# Sequence variants of an antibody Fv modelled against a bacterial cold-shock protein

Target, bacterial cold-shock protein: MSKGTVKWFNNQKGYGFICDEEGNDLFVHYSGIVSEMEYKTLKEGAEVEYEVSEGDKGPQAVNVKAV
Starting binder, antibody Fv (heavy chain HC, light chain LC): VH: QVQLQESGPGLVKPSETLSLTCTVSGGSINNYDYQWGWIRQPPGKGLEWIGSIYPNGNTNYNPSLKSRVTISVDTSKNQFSLKMNSMTAADTAVYYCARARYIYEDSSYDLYPSIIDYWGQGTLVTVSS VL: QSALTQPPSVSGAPGQRVAISCTGSSADVENIEYVHWYQQLPRTAPKLLIYGGDKRPSGVPDRFSGSQSGTSASLVITGLQPEDEADYFCQSFDTSRYVVVFGTGTKVTVL

The two are predicted to dock like this:
């Protein structure tokens, strides 16, 4: 699991970005968020743990969990 | 090239459970760009989304069917499955498995969700009464 | 509950232009921003034709075009050909509820 901070997340569109520990932006889609809530969101500035998944268009954060 | 193939019984008795499996070839189901879905079409009628699953087991279901539907994924077999309880004659339909994706465009900061880019051939499930 | 409303059928002669509307018909379909279109030839599975309101995947002829404004979308076929005779479905996604919504379907007949 990697660590980062939520840069922003657009609740209406269901995607956003995490800033990793090296200062790089990493895409996150709502489907990669792990939460007991049915509606998946992330709060700007929250600390998260995540895994990096390599997709067709580059890396994304998956299994994203607030810590 | 990705191919999806439905398998399972074509005939189900009323009140029993439908169990279908979709086998994915030519690509990995363990790719978070994609979600994997089930869609049905009664003969001569329109399309109804049943539900979708991601590689990590996250699911989304049609609210009208949610109480009797379970979708699961087995990434080691490159398969995902549908179980639908309490089948009735109204559930007679062609059942499709499908791959959906989203596309994020950097230039516009836009996301195009739930694009179904591959469909299985479909399998007719008849509920005899 | 929720479906996108399409006309049941449209028709045209070869070479003509036909248009298919796709309109949100339910208050439960919130945040619908992008409509996708599928072509279903007889006794086959649907095939992606247009995504994101107006974008054509590789391999789709440019006589197929889409447009979208608000909760209303349109698919236009110009230069209508006999092989375009099929059922056409629009589809959207309500991100606030994670619900996939299909249109009611339109049969295109080539006269």
């Amino acid at each position: 699991m990697s660590k980062g901070t939520v840069k922003w997340f657009n609740n209406q569109k269901g995607y956003g970005f995490i800033c990793d520990e090296e200062g790089n932006d990493l895409f996150v889609h709502y489907s990669g968020i792990v939460s007991e809530m049915e509606y998946k969101t992330l709060k700007e500035g929250a600390e998260v743990e995540y895994e990096v998944s390599e997709g067709d268009k580059g890396p994304q954060a998956v299994n994203v969990k607030a810590v | 090239q990705v191919q999806l193939q439905e398998s399972g019984p074509g005939l189900v008795k009323p009140s029993e459970t439908l169990s279908l499996t979709c086998t994915v070839s030519g690509g990995s189901i363990n790719n978070y760009d994609y979600q994997w879905g089930w869609i049905r079409q009664p003969p001569g009628k329109g399309l109804e989304w049943i539900g979708s699953i991601y590689p990590n087991g996250n699911t989304n279901y049609n609210p009208s069917l949610k109480s009797r539907v379970t979708i699961s994924v087995d990434t080691s077999k490159n398969q995902f499955s549908l179980k639908m309880n309490s089948m009735t004659a109204a559930d007679t339909a062609v059942y499709y498995c499908a791959r959906a994706r989203y596309i994020y465009e950097d230039s516009s900061y836009d996301l195009y969700p739930s694009i179904i880019d591959y469909w299985g051939q479909g399998t007719l499930v008849t509920v005899s009464s | 509950q929720s479906a996108l409303t399409q006309p049941p059928s449209v028709s045209g002669a070869p070479g003509q232009r036909v248009a298919i509307s796709c309109t949100g018909s339910s208050a439960d379909v919130e945040n619908i921003e992008y409509v996708h279109w599928y072509q279903q030839l007889p006794r086959t599975a649907p095939k992606l034709l247009i995504y994101g309101g107006d974008k054509r995947p590789s391999g789709v002829p440019d006589r197929f075009s889409g447009s979208q404004s608000g909760t209303s979308a349109s698919l236009v076929i110009t230069g209508l050909q006999p092989e375009d005779e099929a059922d056409y479905f629009c589809q959207s996604f309500d991100t606030s509820r994670y619900v996939v919504v299909f249109g009611t379907g339109t049969k295109v007949t080539v006269l």

Cold-shock proteins are small proteins that bind single-stranded nucleic acids. None of the binders described here was made or assayed; structures and binding effects alike are computed predictions. Residues were numbered sequentially along each chain as shown, not by an antibody scheme.

The modelled site combined an aromatic strand surface (target Trp8, Tyr15, Phe17, Phe27 and His29), a short helix (Tyr30 to Gly32), and loops carrying both lysines (Lys13, Lys40, Lys57) and acids (Glu38, Asp56). In the starting model, HC Tyr102 and HC Tyr104 in CDR-H3 covered the aromatic strands. CDR-H1 lay near target Gly55, Asp56, Gln60 and Val62, and CDR-H2 lay along Ser31, Ile33 and Asn63. The light chain reached target Lys13, Tyr30, Tyr39 and Lys40, mainly through CDR-L3. The starting binder served as the first reference.

## 1. HC Leu111Tyr + LC Glu33Leu

In the reference, HC Leu111 (CDR-H3) packed against target Tyr15, while LC Glu33 (CDR-L1) made only slight contact with target Lys13. Carrying HC Leu111Tyr + LC Glu33Leu, the binder was predicted to form a weaker interaction with the target than the reference did, and the reference was retained. HC Tyr111 gained contacts with target Lys13 and His29, including a hydrogen bond to His29, and LC Leu33 packed on Lys13. However, the salt bridge from HC Asp110 to Lys13 was lost, as was the HC Tyr109 backbone hydrogen bond to Tyr15. Losing acidic partners for Lys13 may have outweighed the added contact.

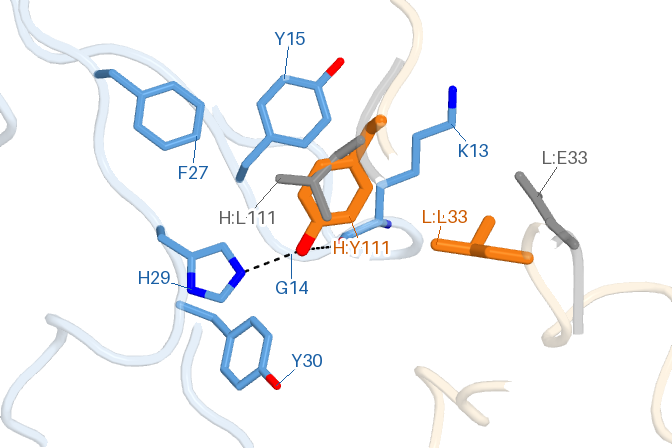
HC Leu111Tyr and LC Glu33Leu near target Lys13, Tyr15 and His29, with the old side chains gray, the new ones orange and the target's residues blue. Here and below, any dashes link polar atoms that lie close in one sampled model; only those that persist from model to model count as bonds in the text.

## 2. HC Asp110Asn + LC Tyr98Phe

HC Asp110 (CDR-H3) formed a salt bridge with target Lys13. LC Tyr98 (CDR-L3) packed on target Tyr30, Tyr39 and Lys40 and hydrogen-bonded to the backbone of Lys40. Set against the reference, the HC Asp110Asn + LC Tyr98Phe variant was a much weaker predicted binder, and it was not carried forward. HC Asn110 had no lasting contact with the target. LC Phe98 still packed on Tyr30 and Tyr39 but lost Lys40, including the hydrogen bond. Both mutations removed a polar group that had been in use, which plausibly contributed; their separate shares are unknown.

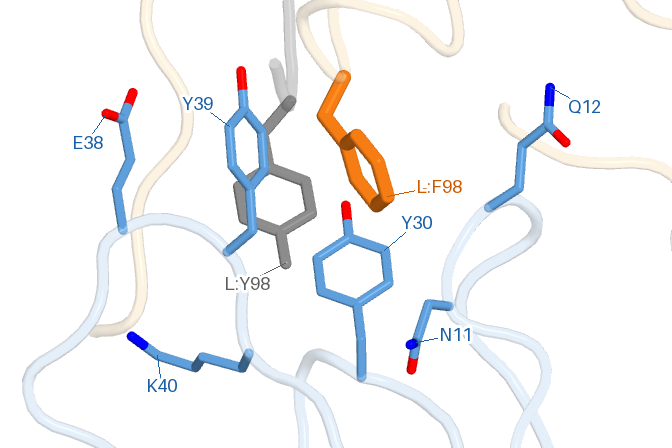
LC Tyr98Phe beside target Tyr30, Tyr39 and Lys40.

## 3. HC Tyr104Phe + LC Tyr98Arg

HC Tyr104 (CDR-H3) packed on target Tyr15, Phe17 and Phe27, and LC Tyr98 held the Tyr30, Tyr39 and Lys40 contacts described above. The HC Tyr104Phe + LC Tyr98Arg variant was predicted to bind the target more tightly than the reference, and it became the new reference. HC Phe104 kept all three aromatic neighbors. LC Arg98 still packed on Tyr30 and Tyr39, and it hydrogen-bonded to the backbone of both Asn11 and Lys40. Elsewhere, HC Tyr109 now packed on Trp8 and Phe17, and LC Glu33 replaced HC Asp110 as the salt-bridge partner of Lys13. A long, polar arginine probably suited this mixture of rings and exposed backbone, although the pair was not separated.

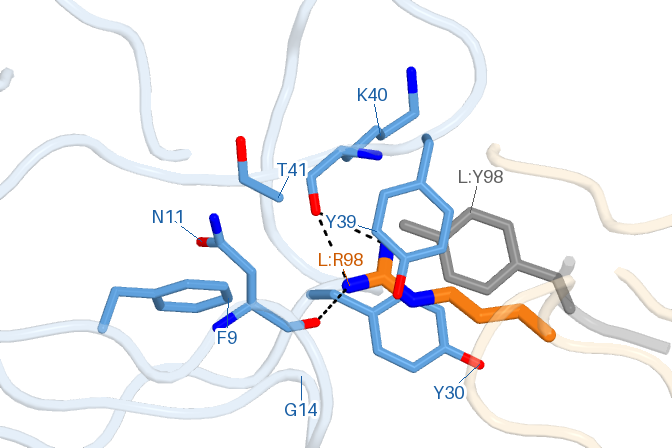
LC Tyr98Arg among target Asn11, Tyr30, Tyr39 and Lys40.

## 4. HC Tyr54Phe + HC Asn58Glu + LC Ser96Tyr

In CDR-H2, HC Tyr54 packed on target Ser31, and HC Asn58 packed on Lys40 and hydrogen-bonded to the backbone of Ser31 and Ile33. LC Ser96 (CDR-L3) only grazed Tyr39. Put simply, these three mutations were predicted to make the binder stick to the target less tightly, so the reference stood. HC Phe54 added contact with Tyr30, HC Glu58 formed a salt bridge with Lys40, and LC Tyr96 packed on Asn11 and Gln12. In exchange, the HC Asn58 hydrogen bonds to the target backbone disappeared, along with the LC Glu33 salt bridge to Lys13. The new charge pair may not have repaid those losses.

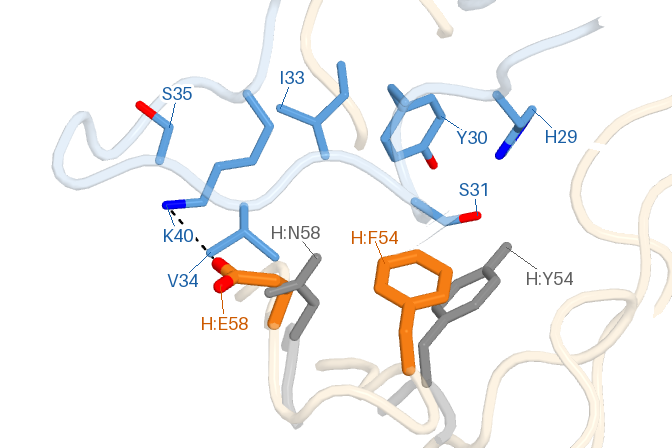
HC Tyr54Phe and HC Asn58Glu near target Tyr30, Ser31, Ile33 and Lys40.

## 5. HC Tyr109Leu + HC Asp117Glu

HC Tyr109 (CDR-H3) packed on target Trp8 and Phe17, and its backbone hydrogen-bonded to Tyr15. HC Asp117, also in CDR-H3, had no steady target contact. Carrying HC Tyr109Leu + HC Asp117Glu, the binder was predicted to form an interaction about as strong as that of the reference, which was kept. HC Leu109 lost the packing on Trp8 and Phe17 but retained the backbone hydrogen bond, and HC Glu117 remained out of contact. The tyrosine ring may therefore have added little here, with the backbone contact being the part that persisted.

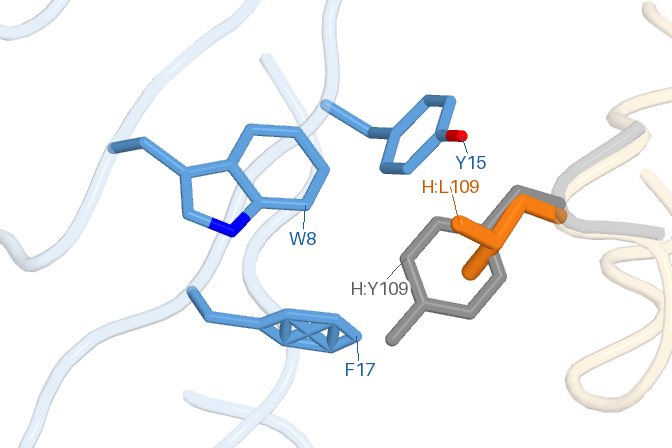
HC Tyr109Leu beside target Trp8, Tyr15 and Phe17.

## 6. HC Phe104Ile + HC Tyr109Arg + HC Leu111Val

All three positions lie in CDR-H3. HC Phe104 packed on target Tyr15, Phe17 and Phe27, HC Tyr109 on Trp8 and Phe17, and HC Leu111 on Tyr15. Compared with the reference, this triple variant was a weaker predicted binder, and the reference did not change. HC Ile104 touched only Phe27. HC Arg109 kept Phe17 and the backbone hydrogen bond to Tyr15 but lost Trp8, while HC Val111 packed on Tyr15 and Phe27. The likely reason is reduced aromatic contact with an aromatic surface, though no single mutation can be held responsible.

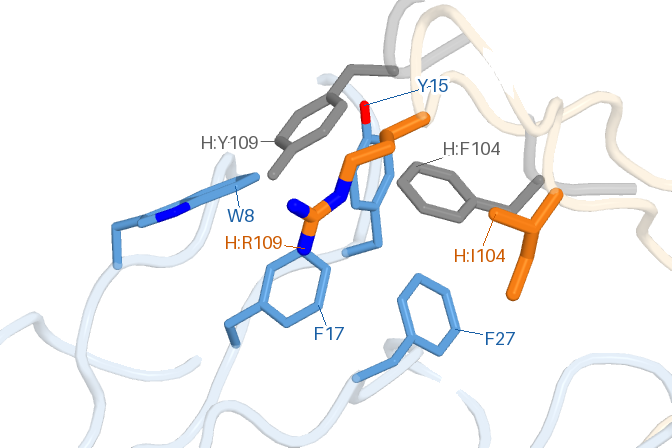
HC Phe104Ile and HC Tyr109Arg facing target Trp8, Tyr15, Phe17 and Phe27.

## 7. HC Gln35Trp + LC Val35Ile

HC Gln35 (CDR-H1) and LC Val35 (CDR-L1) both lacked steady contact with the target. The HC Gln35Trp + LC Val35Ile variant was predicted to bind the target less tightly than the reference and was set aside. HC Trp35 did reach the target, packing on Ser31 and hydrogen-bonding to it, while LC Ile35 made no contact. At the same time, HC Tyr102 lost Phe27, HC Phe104 lost Phe17 and HC Tyr109 lost Trp8. The bulky tryptophan may have disturbed CDR-H3 in this context.

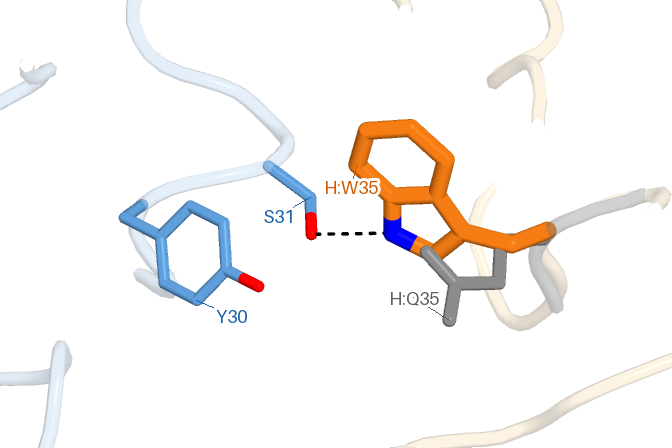
HC Gln35Trp near target Tyr30 and Ser31.

## 8. HC Tyr32Asn + LC Arg98Phe

HC Tyr32 (CDR-H1) packed on target Val62 and hydrogen-bonded to Asn63. LC Arg98 packed on Tyr30 and Tyr39 and hydrogen-bonded to the backbone of Asn11 and Lys40. Put simply, HC Tyr32Asn + LC Arg98Phe was predicted to make this binder stick to the target far less tightly, and the reference remained in place. The modelled arrangement was too uncertain for new contacts to be read. One plausible factor is that asparagine has no ring to cover Val62 and phenylalanine cannot hydrogen-bond through its side chain.

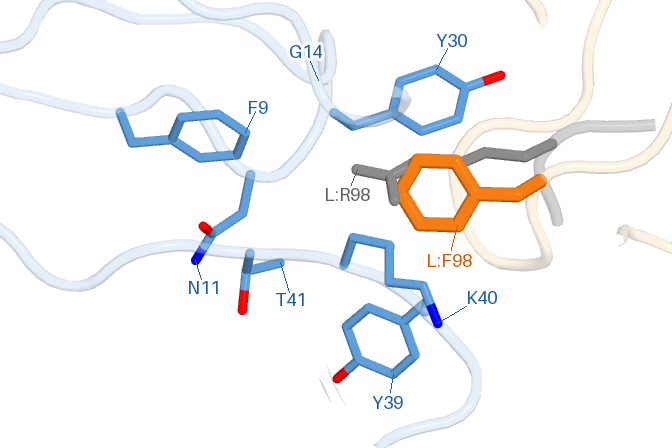
LC Arg98Phe near target Asn11, Tyr30, Tyr39 and Lys40.

## 9. HC Tyr54Asp + HC Arg101Ser

HC Tyr54 packed on target Ser31, and HC Arg101 (CDR-H3) lay at the margin of Asp56 and Lys57. Carrying HC Tyr54Asp + HC Arg101Ser, the binder was expected to form an interaction roughly matching that of the reference, which was retained. HC Asp54 still packed on Ser31, and HC Ser101 hydrogen-bonded to Lys57. HC Asp110 regained its salt bridge with Lys13, but HC Asn58 lost its hydrogen bond to the Ser31 backbone. These gains and losses may have roughly cancelled.

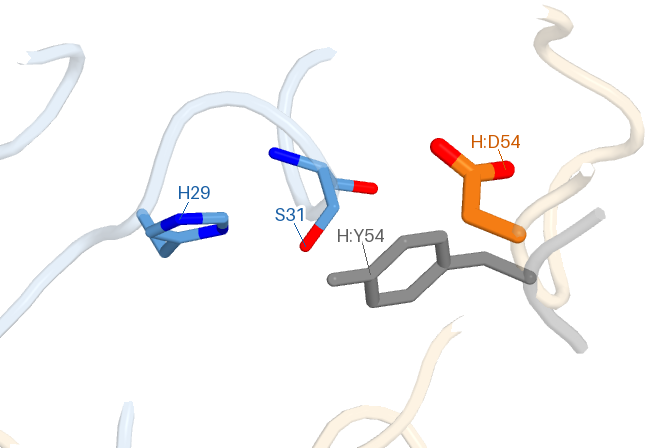
HC Tyr54Asp near target His29 and Ser31.

## 10. HC Asn31Asp + HC Phe104Ile

HC Asn31 (CDR-H1) made marginal contact with target Gly55 and Asp56, and HC Phe104 packed on Tyr15, Phe17 and Phe27. Against the reference, the HC Asn31Asp + HC Phe104Ile variant was a weaker predicted binder, and it was not adopted. HC Asp31 had no steady contact, HC Ile104 again kept only Phe27, and HC Tyr109 lost Trp8. An added negative charge near Asp56 and a smaller, non-aromatic residue at 104 could each have contributed.

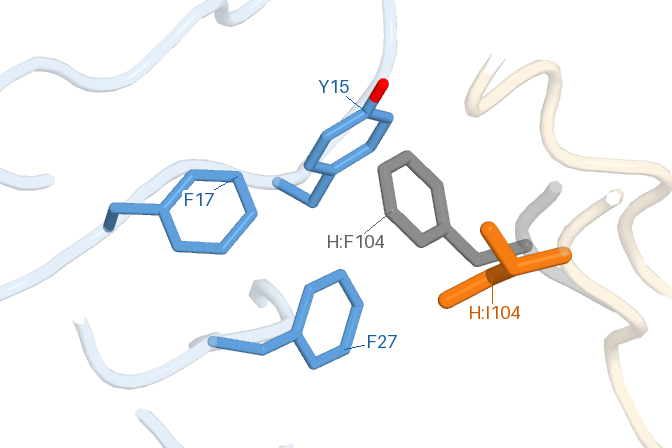
HC Phe104Ile beside target Tyr15, Phe17 and Phe27.

## 11. HC Phe104Val + LC Arg97Met

HC Phe104 held the same three aromatic contacts, while LC Arg97 (CDR-L3) barely met target Tyr39. The HC Phe104Val + LC Arg97Met variant was predicted to bind the target about as tightly as the reference, which was left unchanged. HC Val104 packed only on Phe27, and LC Met97 had no steady contact. HC Tyr109 lost both Trp8 and Phe17, and the LC Glu33 salt bridge to Lys13 was also lost. The contacts do not explain why binding was predicted to hold level.

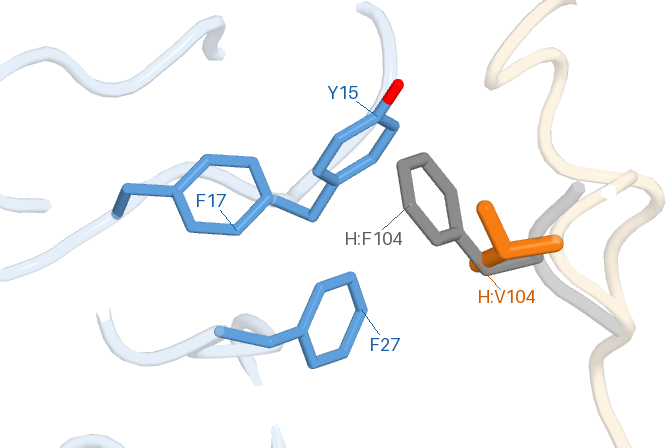
HC Phe104Val beside target Tyr15, Phe17 and Phe27.

## 12. HC Tyr32Asn + HC Tyr54Leu + LC Arg98Tyr

HC Tyr32 contacted target Val62 and Asn63, HC Tyr54 packed on Ser31, and LC Arg98 spanned Asn11, Tyr30, Tyr39 and Lys40. Put simply, this combination was predicted to make the binder stick to the target far less tightly, and the reference was kept. Again, no reliable arrangement emerged from which to read contacts. Because LC Arg98Tyr merely restored the starting residue, loss of the HC Tyr32 ring is a more likely contributor, but it was not isolated.

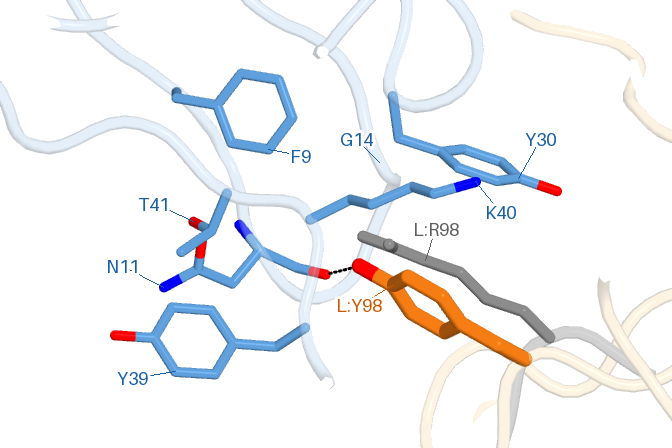
LC Arg98Tyr near target Asn11, Tyr30, Tyr39 and Lys40.

## 13. HC Gln35Trp + HC Ala100Glu + LC Gly53Ser

HC Gln35 (CDR-H1), HC Ala100 (CDR-H3) and LC Gly53 (CDR-L2) all lacked steady contact with the target. Carrying these three mutations, the binder was predicted to form a much stronger interaction with the target than the reference did, and it became the new reference. HC Trp35 packed on Tyr30 and Ser31 and hydrogen-bonded to Ser31. HC Glu100 and LC Ser53 remained out of contact. HC Tyr32 gained packing on Ser53 and a backbone hydrogen bond to Gln60, and HC Tyr102 now packed on Ser31. The large aromatic surface of tryptophan probably helped, but the same mutation had accompanied a weaker prediction in variant 7, so its partners may matter.

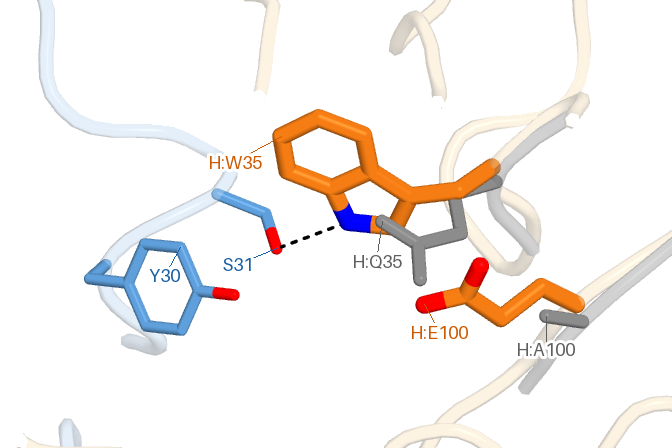
HC Gln35Trp and HC Ala100Glu, with target Tyr30 and Ser31.

## 14. HC Asn58Phe + LC Phe93Tyr + LC Thr95Phe

HC Asn58 hydrogen-bonded to the backbone of target Ser31 and Ile33. In CDR-L3, LC Phe93 packed on Tyr30 and LC Thr95 on Lys13. Measured against the reference, this triple variant was a far weaker predicted binder, and it was not carried forward. HC Phe58 packed on Lys40 without the backbone hydrogen bonds. LC Tyr93 exchanged its packing for a hydrogen bond to Tyr30, and LC Phe95 stayed on Lys13. HC Trp35 also lost its hydrogen bond to Ser31. Phenylalanine cannot replace the side-chain hydrogen bonds of asparagine, which may explain part of the drop.

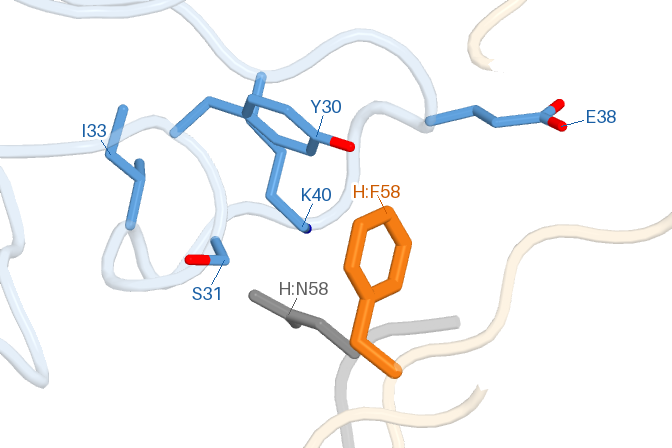
HC Asn58Phe near target Ser31, Ile33 and Lys40.

## 15. HC Tyr34Phe + HC Tyr102Arg + LC Phe93Tyr

HC Tyr34 (CDR-H1) lay at the edge of target Asp56. HC Tyr102 packed on His29, Ser31 and Gln60 and hydrogen-bonded to Gln60, and LC Phe93 packed on Tyr30. The HC Tyr34Phe + HC Tyr102Arg + LC Phe93Tyr variant was predicted to bind the target far less tightly than the reference, which therefore stood. HC Phe34 lost its marginal contact. HC Arg102 kept His29 and the Gln60 hydrogen bond but no longer packed on Ser31, and LC Tyr93 again hydrogen-bonded to Tyr30 instead of packing. Loss of the tyrosine ring at HC 102 may have weakened the center of the interface.

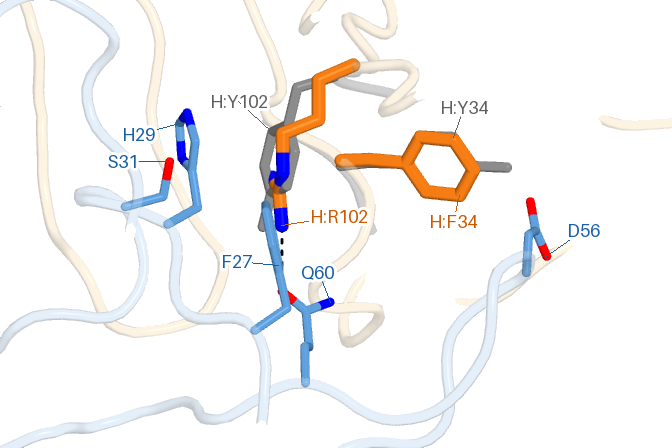
HC Tyr102Arg and HC Tyr34Phe near target His29, Ser31, Asp56 and Gln60.

## Final design

The best predicted binder was variant 13. It differed from the start by HC Gln35Trp, HC Ala100Glu, HC Tyr104Phe, LC Gly53Ser and LC Tyr98Arg, and its predicted binding was far stronger than that of the start.

Final binder, HC and LC: VH: QVQLQESGPGLVKPSETLSLTCTVSGGSINNYDYWWGWIRQPPGKGLEWIGSIYPNGNTNYNPSLKSRVTISVDTSKNQFSLKMNSMTAADTAVYYCARERYIFEDSSYDLYPSIIDYWGQGTLVTVSS VL: QSALTQPPSVSGAPGQRVAISCTGSSADVENIEYVHWYQQLPRTAPKLLIYGSDKRPSGVPDRFSGSQSGTSASLVITGLQPEDEADYFCQSFDTSRRVVVFGTGTKVTVL

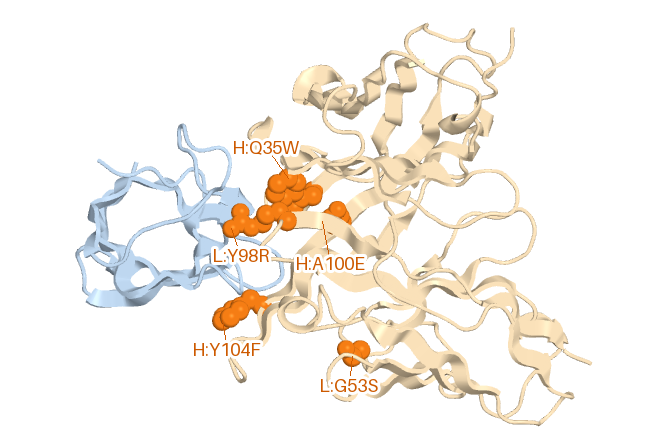
The whole final complex, with the target pale blue, the binder pale orange and the side chains that differ from the start shown as orange spheres.

## What this target wants from a binder

The predictions favored aromatic side chains over the target's strands and short helix. HC Tyr102 and HC Phe104 covered the strand surface. Isoleucine at HC 104 appeared in two weaker variants, yet valine held level in another, so an aromatic residue there looks preferable rather than essential. HC Tyr109 appeared more replaceable, since leucine was tolerated. HC Trp35 gave useful contact with Tyr30 and Ser31, but only one of its two combinations was predicted to improve binding.

Around the edges, hydrogen-bonding side chains were favored. HC Asn58 reached the backbone of Ser31 and Ile33, and both variants replacing it were weaker. LC Arg98 combined ring packing with backbone hydrogen bonds, and phenylalanine at that position occurred only in much weaker variants. HC Tyr32 is best retained, as both variants with asparagine there lost a reliable predicted arrangement. LC Phe93 also merits caution, because tyrosine there appeared in two much weaker variants. All of these losses involved combined mutations, so the individual effects remain uncertain.

An acid near Lys13 seems helpful but not strictly required: LC Glu33 or HC Asp110 could fill the role, and one variant held level without either salt bridge. The predictions advise against trading backbone hydrogen bonds for bulk or a new charge, shrinking the central aromatic residues without need, or adding negative charge beside Asp56.